Student: The target is leukocyte immunoglobulin-like receptor subfamily A member 6, from Myotis.

Target sequence: MYRKPSLSAQPGPSVARGATVTLQCGSEIWFDTFHLHRMGSLDPPQHLRLQNTSAPSQANFTLSPVTSGHQGTYRCYGSRSTSCYLLSHPSDPLELMVSG

Starting minibinder: GLHLYQIIPIKSKKLALRIIEILKKEGKEIKDPEFDYPAFRLPDGTVIQAIPDNENTYIFPIFKPEQ

Tutor: All structures and binding changes here are computed predictions, unconfirmed by measurement.

Student: How do Q6L, F35Y, Y37R and V47T rate together? On the target, Q6 hydrogen-bonds to H37 and the S41 and L42 backbone, F35 contacts Y2 and L86, Y37 bonds to the L87 backbone, and V47 touches Y85.

Tutor: Harmful, the prediction says. Binder Y35 takes over the bond to target L87 and R37 bonds to target H89, but L6 has no stable contact. Losing glutamine's hydrogen bonds may contribute.

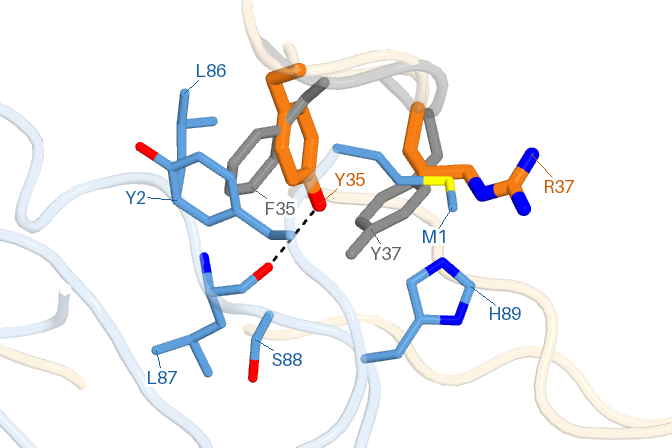
F35Y and Y37R near target L86, L87 and H89, with old side chains gray, new ones orange and target residues blue. Dashes in these pictures mark polar contacts in a single prediction; the text goes by what most predictions agree on, which may be fewer bonds.

Student: Binder P9, in the first strand, has no lasting target contact. Does P9E bind less well than the starting design?

Tutor: No, it is predicted to bind better, and becomes the reference. E9 hydrogen-bonds to target H37 and rests against M39, while binder Q6 releases target H37 and S41. Glutamate probably supplies reach and a polar tip that proline lacks.

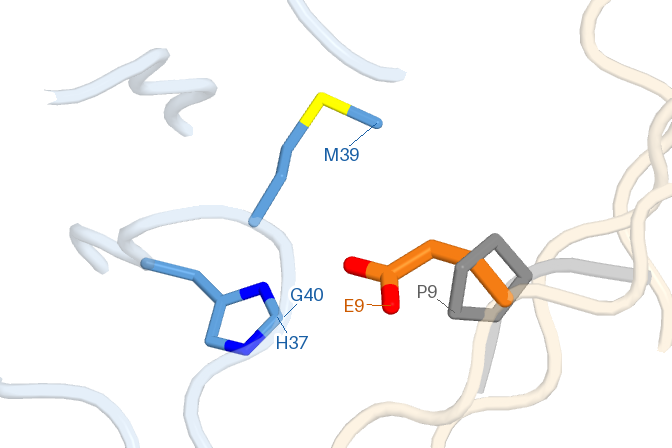
P9E with target H37, M39 and G40.

Student: Binder R41, in the second strand, also lacks a stable contact. True or false: R41Q weakens binding.

Tutor: False; predicted binding barely shifts, so the reference stays. Q41 finds no partner either, suggesting this charge matters little.

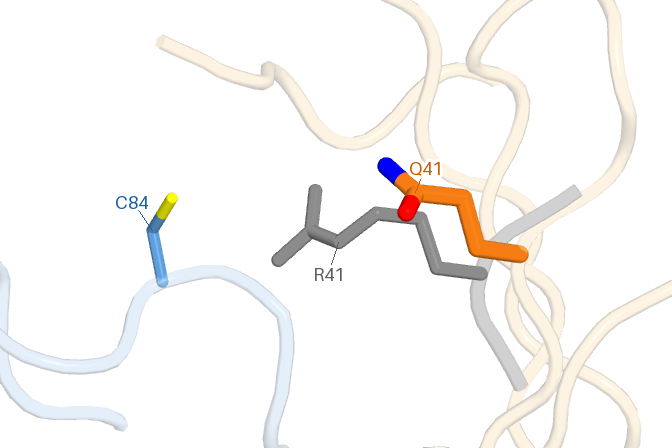
R41Q with target C84.

Student: Does binding go down with L2R, L4E, I7A and I59L? On the target, L2 touches Y85; L4 touches H35, P45 and L87; I7 touches H37, P45 and Y77; and I59 touches Y77 and P90.

Tutor: Yes, sharply in the prediction. R2 and E4 largely disengage, A7 keeps only target P45, and L59 meets target H37 and Y77. Charging or shrinking hydrophobic side chains probably strips away useful packing.

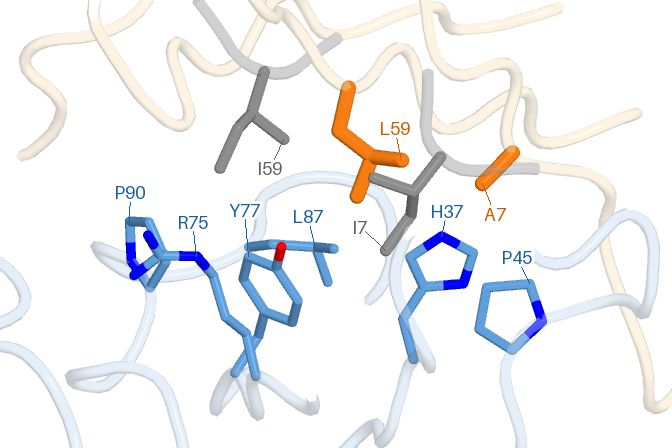
I7A and I59L near target H37, P45, Y77 and P90.

Student: Is I7L alone tolerated, where isoleucine lies against target H37, P45 and Y77?

Tutor: No, predicted affinity drops. Leucine touches the same residues, but binder E9 loses its bond to target H37, and binder I59 leaves target Y77. Isoleucine's branching near the backbone may fit its neighbors better.

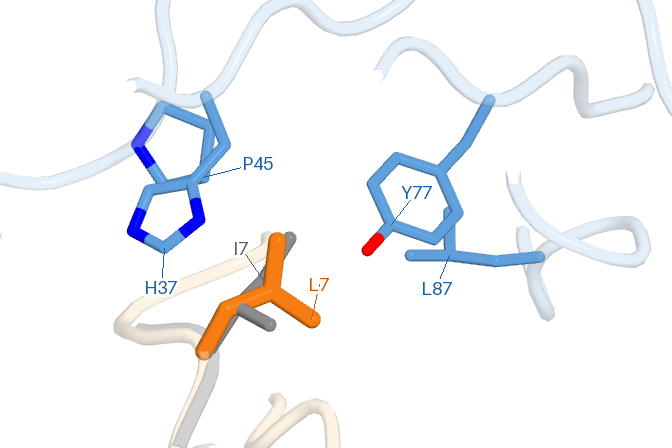
I7L with target H37, P45, Y77 and L87.

Student: Do L4Q, Q6R, Y37V and Q49K impair binding? On the target, L4 contacts H35, P45 and L87, Q6 bonds to the L42 backbone, Y37 touches H89, and Q49 contacts L86 and bonds to the L87 backbone.

Tutor: Yes, modelled binding is impaired, and the binder shifts position. Q4 disengages; on the target, R6 adds D43 and P44, V37 meets M1, and K49 bonds to the Y85 backbone. Lost hydrophobic packing may contribute, but no single mutation can be blamed.

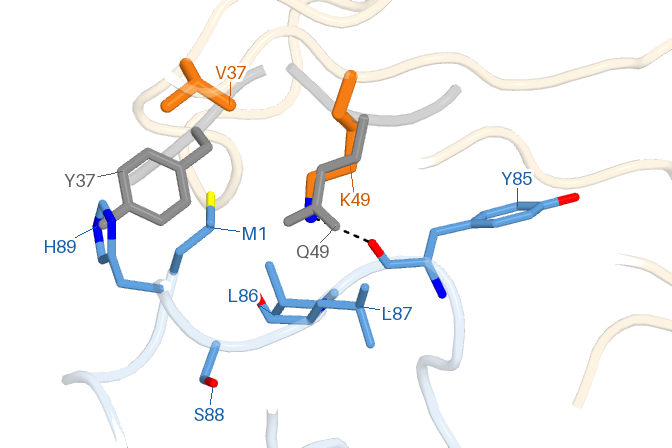
Q49K and Y37V near target M1, Y85, L87 and H89.

Student: How does Q49N rate by itself? That third-strand glutamine lies against target L86 and L87, bonding to the latter's backbone.

Tutor: Beneficial, by prediction, and it becomes the reference. N49 bonds to the target's Y85 backbone. Some packing is lost elsewhere, but binder I7's backbone gains a bond to target H37, and binder D36 to target H89. The shorter amide may let the surfaces settle together.

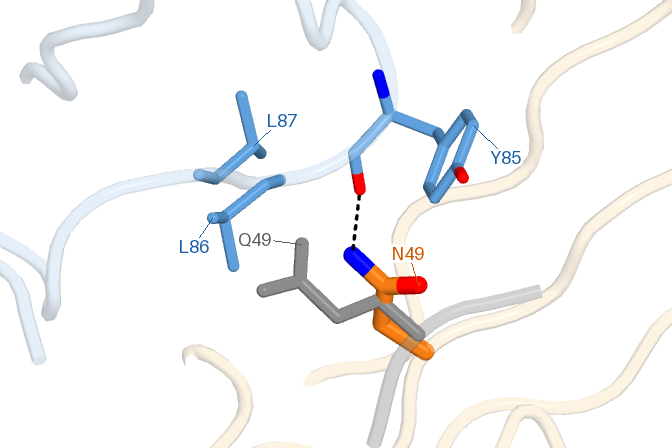
Q49N with target Y85, L86 and L87.

Student: Does a variant with E34P, D36E, N49D and I51V bind less well? On the target, E34 hydrogen-bonds to Y2, D36 to H89 and N49 to the Y85 backbone, while I51 grazes S88 to P90.

Tutor: Yes, less well in the model. E36 keeps the bond to target H89 and V51 remains marginal, but P34 and D49 lose their hydrogen bonds. Neither proline nor aspartate can donate one, which may explain the decline.

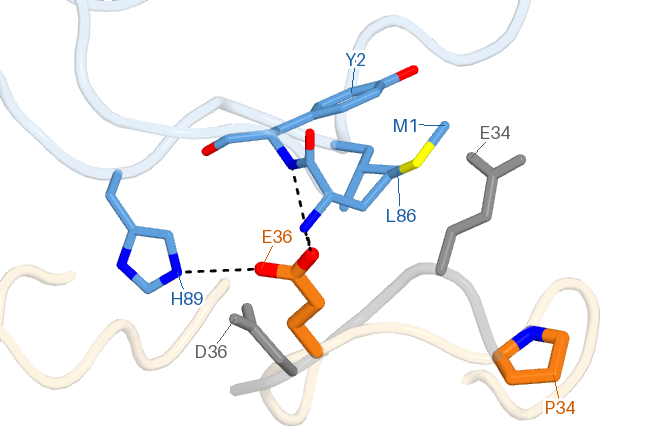
D36E and E34P with target M1, Y2, L86 and H89.

Student: True or false: L2M, R41K, N49Q and D53H weaken binding. On the target, L2 touches C84 and Y85, R41 grazes Y85, N49 bonds to its backbone, and D53 forms a salt bridge with R75.

Tutor: True, predicted binding is far weaker. M2 keeps its contacts, K41 has none, Q49 returns to target L86 and L87, and H53 hydrogen-bonds to target R75. Reversing Q49N and removing the charge at binder position 53 probably both cost something.

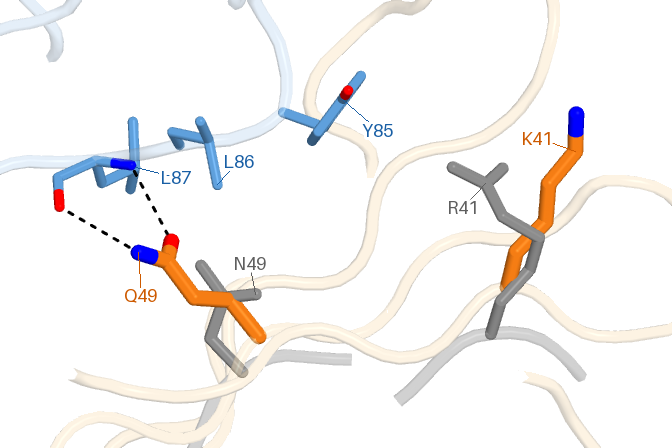
N49Q and R41K with target Y85, L86 and L87.

Student: Does binding fall with E9Y, D36V, Y37T and D53V? On the target, E9 bonds to H37 and the G40 backbone, D36 to H89, Y37 to the L87 backbone, and D53 pairs with R75.

Tutor: Yes, steeply by prediction. Y9 bonds to target Y77 instead, T37 touches target M1, and both valines barely reach the target. The binder's acidic groups plausibly suit these histidines and the arginine better.

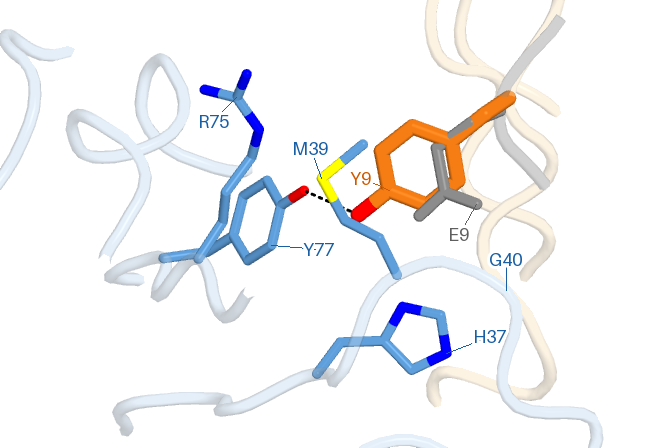
E9Y near target H37, M39 and Y77.

Student: Are Y5P, K28I, F35I and I59V tolerated? On the target, Y5 grazes P44 and P45, K28 has no stable contact, F35 touches Y85 and L86, and I59 touches P90.

Tutor: Yes, and predicted affinity even improves, making this the reference. On the target, P5 meets L87, I35 meets Y2 and L86, and V59 meets Y77; I28 stays out of contact. Binder E34 also gains a backbone-to-backbone bond with target Y2. Compact hydrophobic residues may fit better here, though the credit belongs to the set.

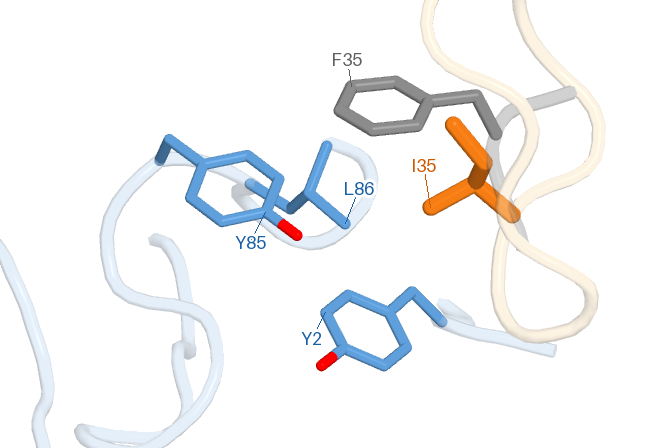
F35I with target Y2, Y85 and L86.

Student: Do I7L, I35M, N49L and I51Q impair binding? On the target, I7 touches H37, P45 and Y77, I35 touches Y2 and L86, N49 bonds to the Y85 and L87 backbone, and I51 touches L87 and H89.

Tutor: Yes, severely in the model. Q51 gains bonds to target Y77 and S88, but L7 leaves target P45, L49 cannot make asparagine's hydrogen bonds, and binder M35 and E34 lose target Y2. Those losses probably outweigh the gains.

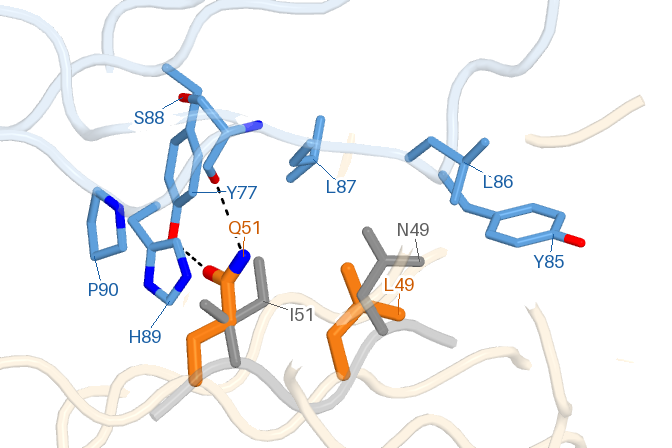
I51Q and N49L near target Y77, Y85, L87 and S88.

Student: How does D53Q rate? The aspartate forms a salt bridge with target R75 and touches P90.

Tutor: Harmful, as computed. Q53 still touches both and hydrogen-bonds to the arginine, so the missing negative charge is the likely cause. That also fits the variants carrying histidine or valine here.

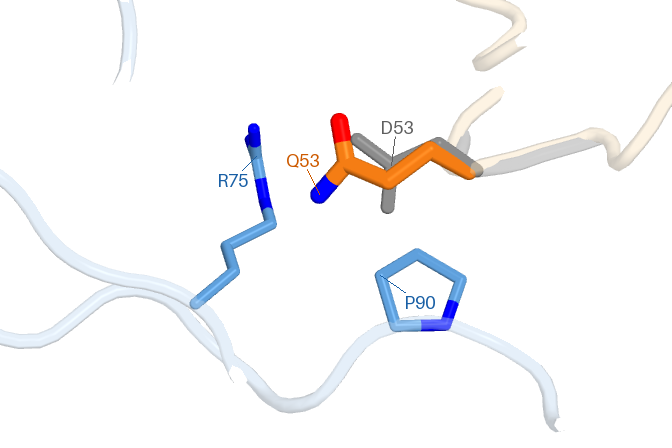
D53Q with target R75 and P90.

Student: Binder V47 rests on target Y85. Does V47F bind less well than the reference?

Tutor: No, about as well in the prediction, and it is not carried forward. F47 touches the same tyrosine, so there seems to be room for a ring but little reward.

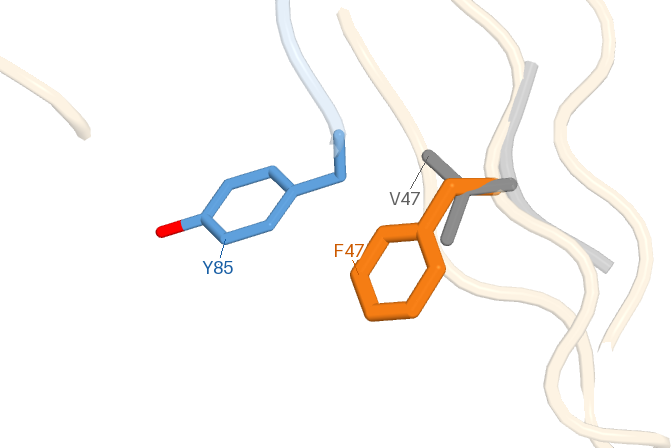
V47F with target Y85.

Student: True or false: E9L, D36E, V47L and F63M weaken binding. On the target, E9 bonds to H37, D36 bonds to H89, V47 touches Y85, and F63 touches Y85 and L87.

Tutor: True, the prediction is far worse. No reliable bound arrangement emerges, so contacts cannot explain why.

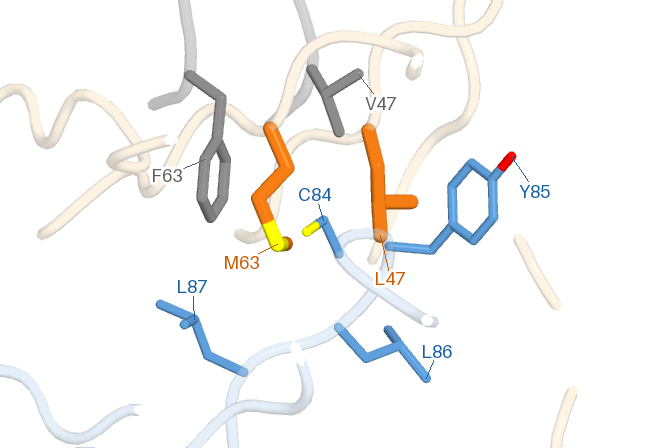
F63M and V47L with target C84, Y85, L86 and L87.

Student: Does binding go down with I7W, at that site against target H37, P45 and Y77?

Tutor: Yes, predicted binding falls a long way. W7 reaches target L87 but leaves H37, and binder V59 loses target Y77. The large ring probably crowds a site that, as leucine also suggests, is sensitive to shape.

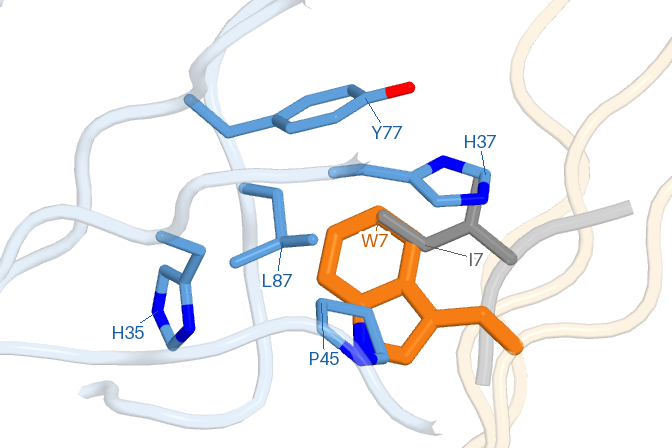
I7W near target H37, P45, Y77 and L87.

Student: Is I35V tolerated, where isoleucine contacts target Y2 and L86?

Tutor: Yes, with predicted affinity about unchanged, so the reference stays. Valine keeps both contacts, suggesting the extra carbon adds little.

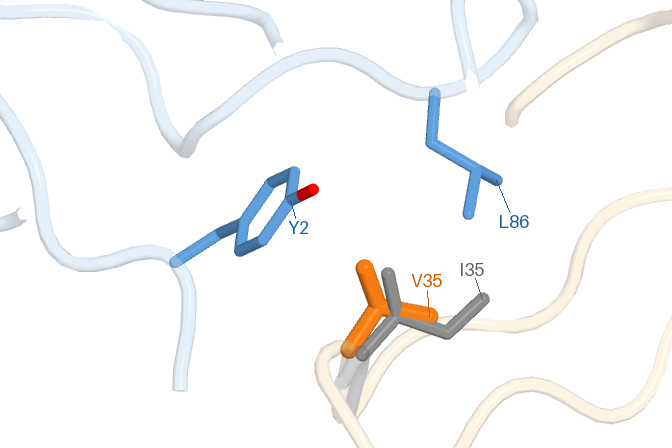
I35V with target Y2 and L86.

Student: Which design is best overall?

Tutor: The one carrying P9E, Q49N, Y5P, K28I, F35I and I59V. It is predicted to bind far better than the start, with a confidently modelled interface.

Final sequence: GLHLPQIIEIKSKKLALRIIEILKKEGIEIKDPEIDYPAFRLPDGTVINAIPDNENTYVFPIFKPEQ

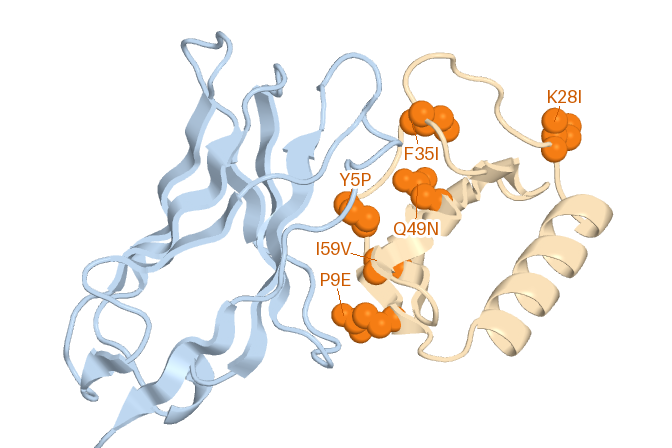
The final complex, with the target pale blue, the binder pale orange and side chains that differ from the start as orange spheres.

Student: What does this target want from a binder?

Tutor: The predictions favor hydrophobic cover over the target's Y85 to L87 loop, from binder L2, P5, I30, I35, V47, I51, P61 and F63, with a short amide, N49, bonding to that loop's backbone. They favor isoleucine at binder position 7 against target H37, P45 and Y77, glutamate at 9 for target H37, and aspartate at 53 for target R75. Binder E34 and D36 bond to target Y2 and H89, though their individual worth is untested.

Binder position 35 accepts valine, 41 glutamine and 47 phenylalanine. The predictions argue against leucine or tryptophan at 7, glutamine at 49 and losing the charge at 53. Less certainly, since these changes come in groups, they discourage swapping hydrophobic contacts for polar residues, or hydrogen-bonding side chains for hydrophobic ones.